# Designing an antibody Fv against tubulin-specific chaperone A

The site on tubulin-specific chaperone A from Russulaceae is a helical surface crowded with arginine, lysine and glutamate, with a few nonpolar and aromatic side chains between them. A binder has to reach those greasy patches while compensating the charged groups it pulls out of water.

Target sequence: MSDSAATRRQLKIKAGVVKRYQKELALYRTEVVENERKLRSFTDTAASTNEGESWDVRNAASLVRESENMVRDTTTRLERAAGELEDLLKSAKRNAELEQDPQLRNAETVLAAVSSA

Starting Fv: VH: QVQLVQSGAEVKKPGSSVKVSCKASGGTITHFPVGWVRQAPGQGLEWVGSVFAGLDEINYARKFQGRVTITADKSSNIAYMELTSLRFEDTAVYYCARATVLPLPGGGFSDYYVMDVWGQGTTVTVSS VL: QSALTQPPSASGSPGQSVTISCTGTYNDDEDYIGVSWYQQHAGKVPKLMIFEDSERLSGVPDRFSGSKSGNTASLTVSGLQAEDEADYYCSSQSADSYTFVFGGGTKLTVL

Predicted starting complex, target first:
């Protein structure tokens, strides 16, 4: 396998990993918003009653923390994967055979999407 | 800790359908892929399909396309695999498994999923 | 068949080393990344042993080691013991989807 063919394959693989983490991060961010809304709802209800209120509020708060942890973990994974793709892309751009390669352009597009998010 | 508990054994006739359930506890089913893997008597492990319910992403092995449906119910925390038009060769133990990414010794995480938690298996027997 | 090819069997005597290969096929439609290894004793559920080609899961003895060179991964069991008699499966995932594959399995016999 040539160095160019190997680099092309790694560009495809690393871009795929970044795209997966972007989708997962978007999911977990949406869940934080949803869980925060539920917590506010239980908090408002608890203000009007005094039983069950701390259990429902506590459970909802736990869900917020869990989804926040997923965001944190997935952000770490995405940052590392994007950094690896960026390093590979810089190396690949020095190779004239790859300058116009579709996988190099795809990697640029994927990284641009990470930066704009 | 995530645990997966599957529905009980099934005896089915050829041409019928089976639906196996996989209830997760200690984790939220929308946060990880659930894989379905079967093993016929004396045979190897065979991936049937996976669902990542939070992403609405479902993937099937080509061999099972058209006969398998994999779903998940977020509110009950249960994943399902339904196999239709059953044949004798569908006799197998069907496993569900949680897929996850694992931490690396130097920090960070692996970039790909592995099946680290398995259900106990559901024996499906197809006989006339 | 599977995109991952394993020998159907392997054997060794106690104290010896045995290596099980797992060879993948790459194509433009699917690119599988990483290799993990599962152990399955007769009548038991599979157990994850190795991930990321060579990383042992916590609690897995040091005598199990994994490596990868090109599109071939290897599981080496050194200091072979009777309890190592089991079926061993390699597995991999598609880079951009939640699609998995298992090798055909290798029955390891301890003589």
């Amino acid at each position: 396998m040539s160095d160019s063919a190997a680099t092309r394959r790694q560009l495809k693989i690393k871009a795929g990993v970044v795209k997966r983490y972007q989708k997962e991060l978007a999911l977990y961010r949406t869940e934080v918003v949803e869980n925060e809304r539920k917590l506010r709802s239980f908090t408002d209800t608890a203000a009007s009653t005094n039983e069950g209120e701390s259990w429902d509020v506590r459970n909802a708060a736990s869900l917020v923390r869990e989804s926040e942890n997923m965001v944190r973990d997935t952000t770490t994974r995405l940052e590392r994967a994007a950094g690896e793709l960026e390093d590979l892309l810089k190396s690949a751009k020095r190779n004239a055979e790859l300058e116009q390669d579709p996988q190099l352009r795809n990697a640029e597009t994927v990284l641009a999407a990470v930066s704009s998010a | 800790q995530v645990q997966l508990v599957q529905s009980g054994a099934e005896v089915k006739k050829p041409g019928s359908s089976v639906k196996v359930s996989c209830k997760a506890s200690g984790g939220t089913i929308t946060h990880f892929p659930v894989g379905w893997v079967r093993q016929a008597p004396g045979q190897g492990l065979e991936w049937v399909g996976s669902v990542f319910a939070g992403l609405d992403e479902i993937n099937y092995a080509r061999k099972f396309q058209g006969r398998v449906t994999i779903t998940a119910d977020k509110s009950s925390n249960i994943a399902y695999m339904e196999l239709t038009s059953l044949r004798f060769e569908d006799t197998a133990v069907y496993y569900c498994a949680r897929a996850t990414v694992l931490p690396l010794p130097g920090g960070g995480f692996s970039d790909y999923y592995v099946m680290d938690v398995w259900g106990q298996g559901t024996t499906v027997t197809v006989s006339s | 068949q599977s995109a991952l090819t394993q020998p159907p069997s392997a054997s060794g005597s106690p104290g010896q080393s045995v290596t099980i290969s797992c060879t993948g096929t790459y194509n433009d439609d699917e690119d599988y990344i990483g290799v993990s290894w599962y152990q399955q004793h007769a009548g038991k559920v599979p157990k994850l042993m190795i991930f990321e080609d060579s990383e042992r899961l916590s609690g897995v003895p040091d005598r199990f080691s994994g490596s990868k060179s090109g599109n071939t991964a290897s599981l080496t069991v050194s200091g072979l013991q009777a309890e190592d008699e089991a079926d061993y499966y390699c597995s991999s995932q598609s880079a951009d989807s939640y699609t998995f594959v298992f090798g055909g399995g290798t029955k390891l016999t301890v003589l």

Binder residues are marked HC (heavy chain) or LC (light chain), and unmarked residues belong to the target. Numbering runs sequentially along each chain. Nothing here is measured: all structures and effects on binding are a model's predictions.

## 1. HC F109→P and LC S97→E

This variant is predicted to be about as able to bind the target as the starting design, which remains the running best. Proline at HC 109, in CDR-H3, rests against R77 as phenylalanine does, so that contact seems not to need an aromatic ring. LC E97 only grazes R20, like the serine, and forms no salt bridge.

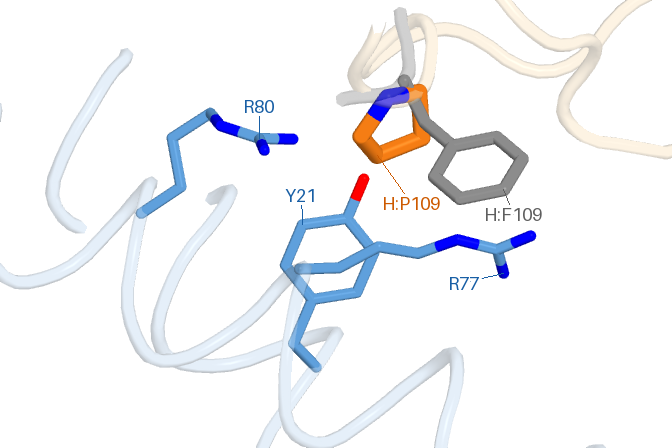
HC F109→P near Y21, R77 and R80, with the old side chain gray, the new one orange and target residues blue. The close-ups each come from a single predicted structure, whose polar contacts are dashed; the text follows the consensus of the predictions, so the two can differ.

## 2. HC L55→K and LC Y98→M

Consider this pair: relative to the running best, predicted affinity is sharply lowered, and neither mutation is kept. HC L55 in CDR-H2 normally lies against K23, E24 and L27, while LC Y98 in CDR-L3 covers R20 and hydrogen-bonds to E24. The variant cannot be placed reliably, so its contacts are unknown. Lysine may be repelled by K23, and methionine lacks tyrosine's hydroxyl. Either could matter.

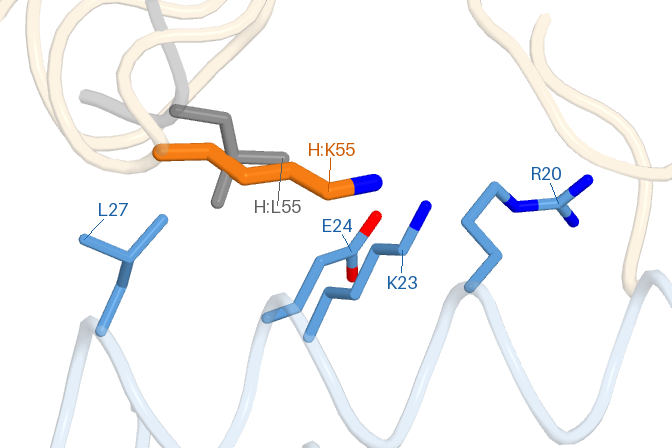
HC L55→K with R20, K23, E24 and L27.

## 3. HC D111→H and LC D31→W

These mutations are expected to strengthen the complex, and the design becomes the running best. HC D111 sits close to the like charge of E84. Histidine removes that charge, keeps the V17 contact and the backbone hydrogen bond to R20, nestles against Y21 and A81, and hydrogen-bonds to Y21. In CDR-L1, LC W31 gives up a salt bridge with K12 but still covers K12 and I13. Less repulsion and more buried surface are plausible causes, though the two mutations cannot be separated.

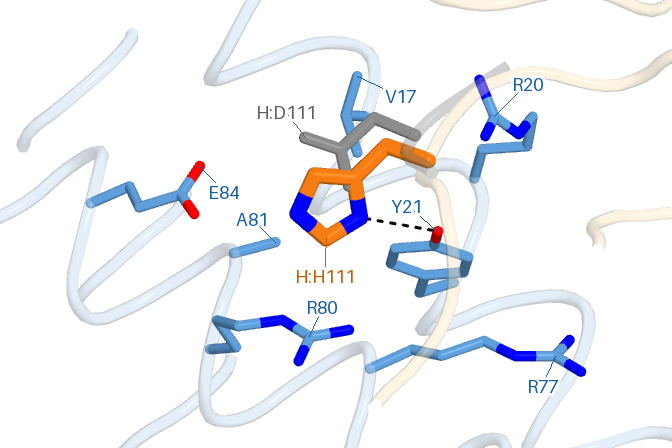
HC D111→H among V17, R20, Y21, R77, R80, A81 and E84.

## 4. HC L55→M and LC W31→Y

For this binder, the pair is predicted to hinder binding severely, so it is dropped. HC M55 touches the same residues as leucine, while the smaller LC Y31 keeps I13 but loses K12. Elsewhere, HC H31 lets go of Y28 and HC K74 loses a salt bridge with E31. The modest changes at the mutated positions do not readily explain so large a loss.

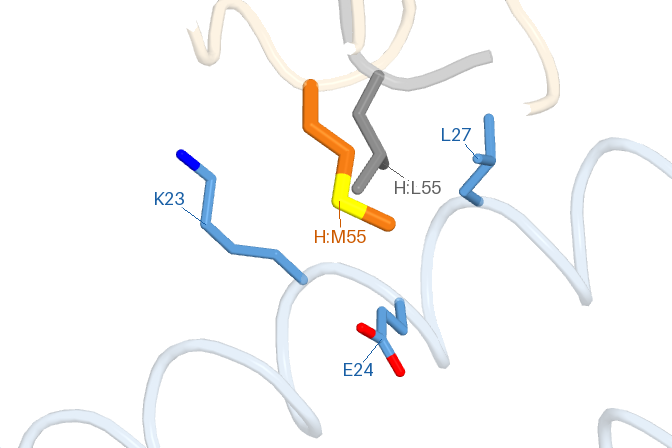
HC L55→M beside K23, E24 and L27.

## 5. HC F109→M and HC S110→A

Following these mutations, the binder is modelled to bind more weakly, and the running best stands. HC M109 still meets R77, but HC A110 lacks the backbone hydrogen bond that serine makes to Y21. Neighboring HC H111 also loses its contacts with V17 and Y21. Alanine has the same backbone groups as serine, so a change in loop shape is a likely cause, and either mutation could produce it.

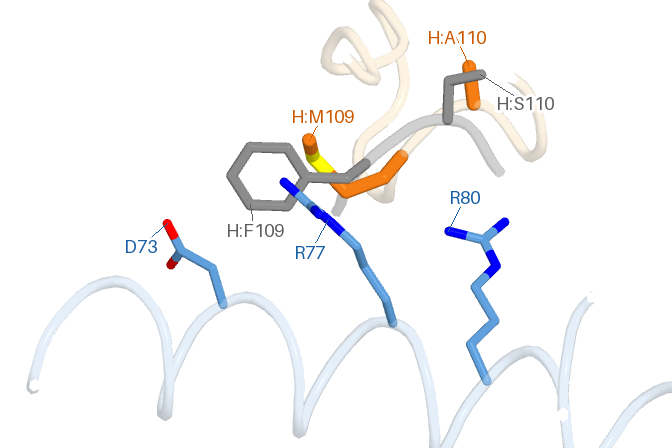
HC F109→M and HC S110→A near D73, R77 and R80.

## 6. HC F32→Y and HC V101→Y

This variant is thought to be better able to bind the target, and it becomes the running best. HC V101 in CDR-H3 touches only R77. Tyrosine also reaches Y21 and E24 and hydrogen-bonds to R20 and E24, a good match for a patch needing both nonpolar cover and a polar partner. HC T30 gains a hydrogen bond to E31 as HC K74 loses its salt bridge there. HC 32 makes no lasting contact either way, so HC Y101 is the likelier contributor, although it is not tested alone.

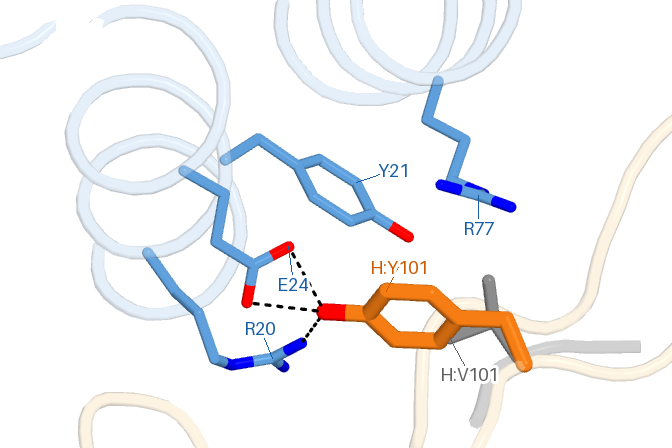
HC V101→Y among R20, Y21, E24 and R77.

## 7. HC T30→A and LC Y26→S

Consider these two smaller side chains: computed affinity is neither appreciably raised nor lowered, and the running best stays. HC A30 in CDR-H1 loses the hydrogen bond to E31 and only brushes L27. LC S26 gives up a faint contact with M1. Both contacts appear dispensable, perhaps because water readily replaces them.

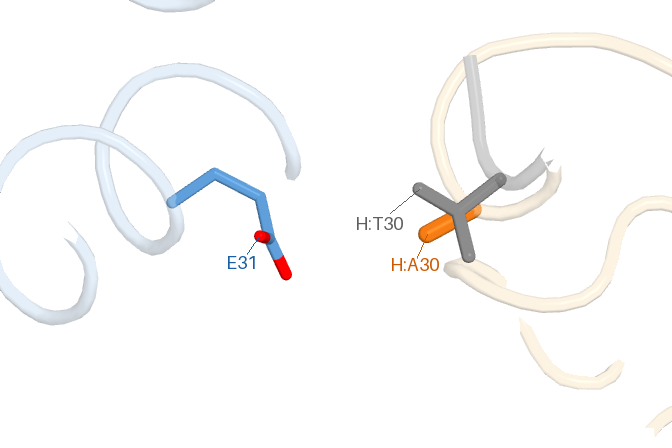
HC T30→A beside E31.

## 8. HC Y101→R and HC H111→D

This pair is expected to weaken the complex greatly and is not kept. HC R101 forms salt bridges with E24 and D73, but loses tyrosine's packing and approaches the like-charged R77. HC D111 pairs with R77 and R80 while giving up histidine's contacts with V17, A81 and E84. HC H31 also leaves Y28. The new salt bridges apparently fail to repay the lost packing and the cost of burying charge.

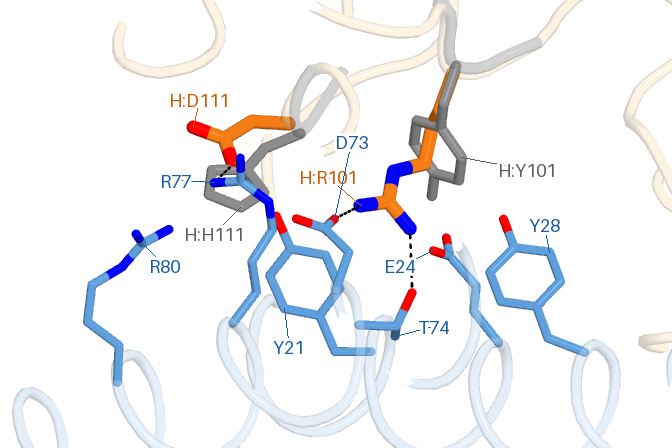
HC H111→D and HC Y101→R with Y21, E24, Y28, D73, T74, R77 and R80, the old binder overlaid on the new pose.

## 9. HC Y101→K and LC I33→L

For this binder, the pair is predicted to be roughly binding-neutral, leaving the running best in place. HC K101 forms a salt bridge with E24 and touches M70, but lies near the positive R20. LC L33 loses isoleucine's contact with I13. The pose shifts, with HC H31 leaving Y28 and HC F109 reaching N69 and M70. A positive charge at HC 101 can therefore be accommodated, so charge there is unlikely to explain design 8 by itself.

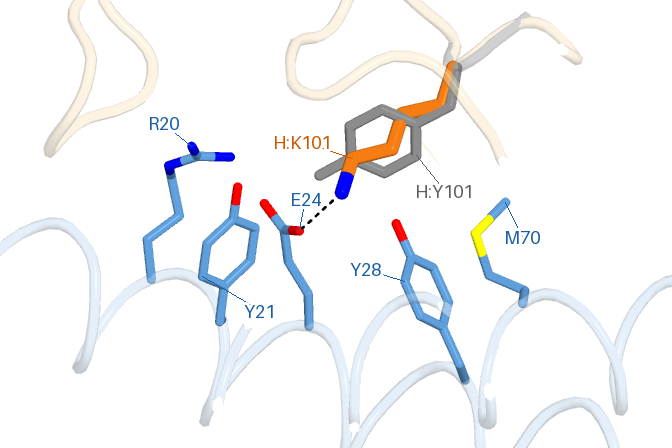
HC Y101→K with R20, Y21, E24, Y28 and M70, the old binder overlaid on the new pose.

## 10. HC Y113→Q and LC I33→N

Following these mutations, the binder is predicted to bind more strongly, and this is the new running best. HC Y113 leans on and hydrogen-bonds to E24, whereas glutamine only skims R20 and E24. LC N33 keeps the I13 contact. HC F109 gains D73, and HC H111 trades its V17 contact and earlier Y21 contacts for a backbone hydrogen bond to Y21. The contacts do not clearly explain the gain, though smaller or more polar side chains may let the loops settle differently.

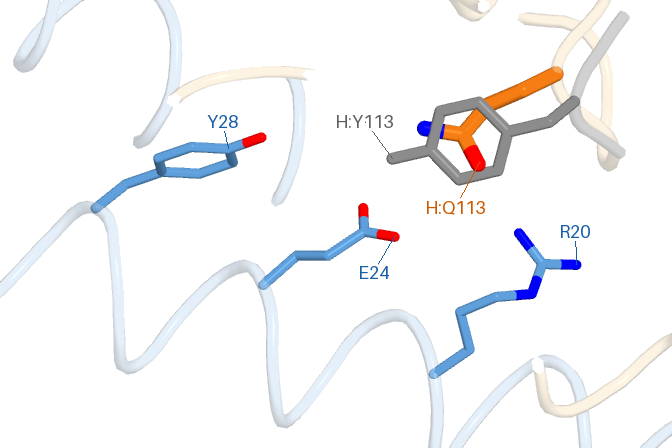
HC Y113→Q near R20, E24 and Y28.

## 11. HC L55→S and HC F109→P

This variant is thought to be less able to bind the target and is set aside. HC S55 loses leucine's packing against K23 and scarcely reaches L27, while HC F52 loses E24. HC P109 keeps R77 and exchanges D73 for a backbone hydrogen bond to R80. Since that proline is tolerated in design 1, on an earlier background, the lost nonpolar packing at HC 55 is the stronger suspect.

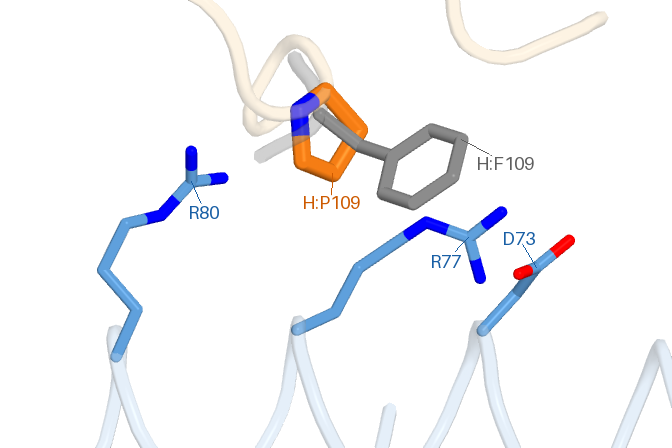
HC F109→P beside D73, R77 and R80.

## 12. HC Y112→N and LC D29→Q

Consider this pair: modelled affinity stays about level with the running best, which is retained. HC 112 swaps a nonpolar contact with V17 for a hydrogen bond to R20, possibly an even trade. LC Q29 loses only glancing contacts with R9, K12 and I13.

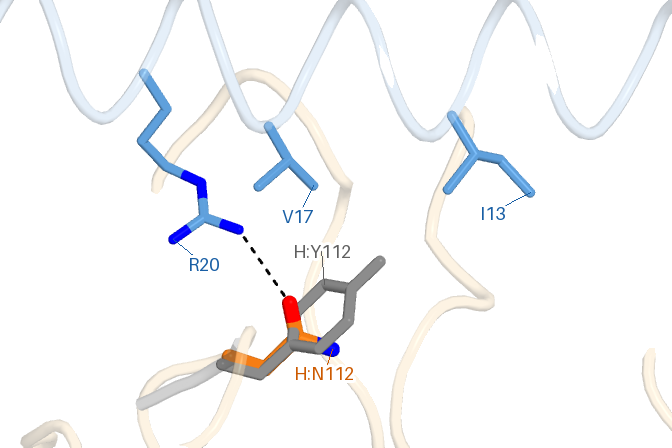
HC Y112→N near I13, V17 and R20.

## 13. HC G27→R and LC Y98→R

These mutations are expected to weaken the complex substantially, and neither is carried forward. HC R27 adds a salt bridge with E31 and touches M70, where glycine makes no steady contact. LC R98, however, loses tyrosine's hold on R20 and E24, perhaps repelled by R20. HC Y101 also loses its hydrogen bond to R20, and HC H31 leaves E66. Together with design 2, this suggests that LC Y98 matters, although neither design isolates it.

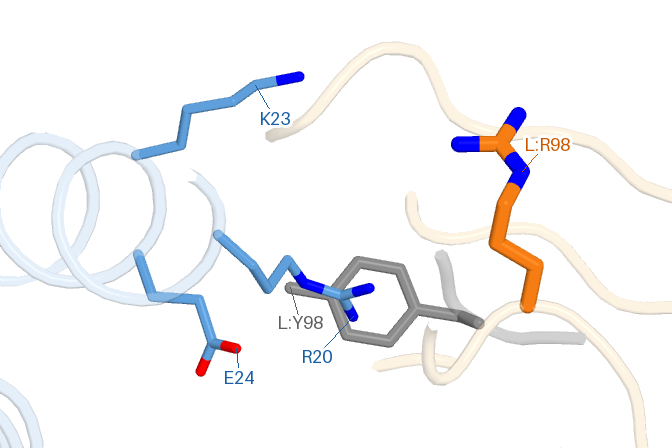
LC Y98→R with R20, K23 and E24.

## 14. HC T30→Q and LC D29→N

For this binder, the pair is computed to be essentially binding-neutral, so the running best holds. HC T30 now only grazes L27 and E31, and glutamine does the same. LC N29 makes no lasting contact. As in designs 7 and 12, these peripheral positions seem to contribute little.

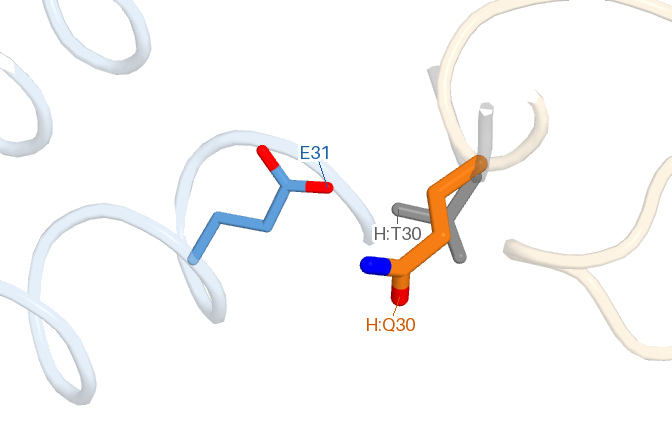
HC T30→Q beside E31.

## 15. HC H31→N and LC Q93→D

Following these mutations, the binder is predicted to bind about as strongly as before, and they are not adopted. HC N31 keeps the Y28 and M70 contacts, but loses E66 and the hydrogen bond to E31. LC D93 turns a faint contact with R20 into a salt bridge, while HC H111 loses its backbone hydrogen bond to that arginine. The gains and losses may cancel.

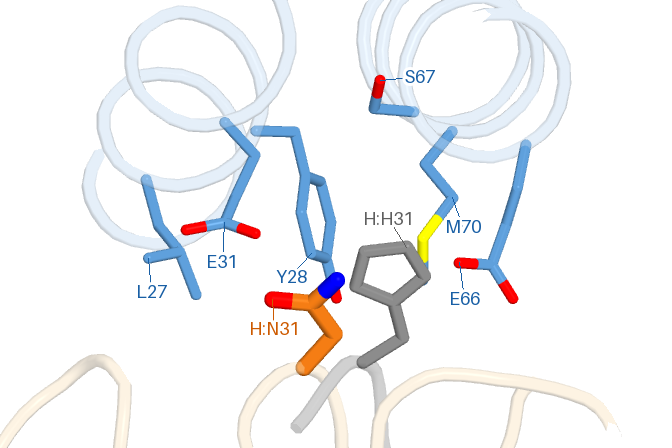
HC H31→N with L27, Y28, E31, E66, S67 and M70.

## The overall best design

Design 10 is the overall best, with a confidently modelled interface and much stronger predicted binding than the start. It carries HC F32→Y, HC V101→Y, HC D111→H, HC Y113→Q, LC D31→W and LC I33→N.

Final Fv: VH: QVQLVQSGAEVKKPGSSVKVSCKASGGTITHYPVGWVRQAPGQGLEWVGSVFAGLDEINYARKFQGRVTITADKSSNIAYMELTSLRFEDTAVYYCARATYLPLPGGGFSHYQVMDVWGQGTTVTVSS VL: QSALTQPPSASGSPGQSVTISCTGTYNDDEWYNGVSWYQQHAGKVPKLMIFEDSERLSGVPDRFSGSKSGNTASLTVSGLQAEDEADYYCSSQSADSYTFVFGGGTKLTVL

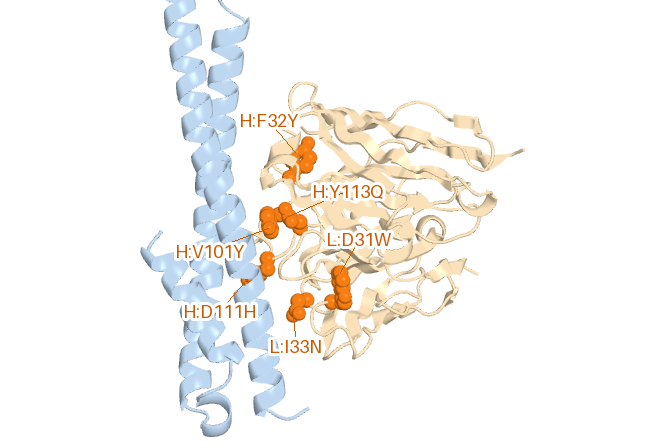
The final complex, with the target pale blue, the binder pale orange and side chains that differ from the start as orange spheres.

## What this target wants

The predictions favor uncharged side chains that both pack and hydrogen-bond around R20, Y21 and E24: tyrosine at HC 101 and LC 98, with histidine at HC 111 reaching toward E84. They also favor nonpolar cover for L27 from HC F52 and HC L55, with HC E57 pairing with K23. HC H31 spans Y28, E31, E66 and M70, while LC N33 and LC A95 meet I13.

HC 109 can meet R77 with phenylalanine or proline, and HC 30, HC 112 and LC 29 appear permissive. Because mutations come in pairs, all these preferences are inferences. The predictions argue against replacing HC L55 or LC Y98, disturbing the loop around HC S110, or trading close packing for salt bridges, which bring no predicted gain in the designs that add them.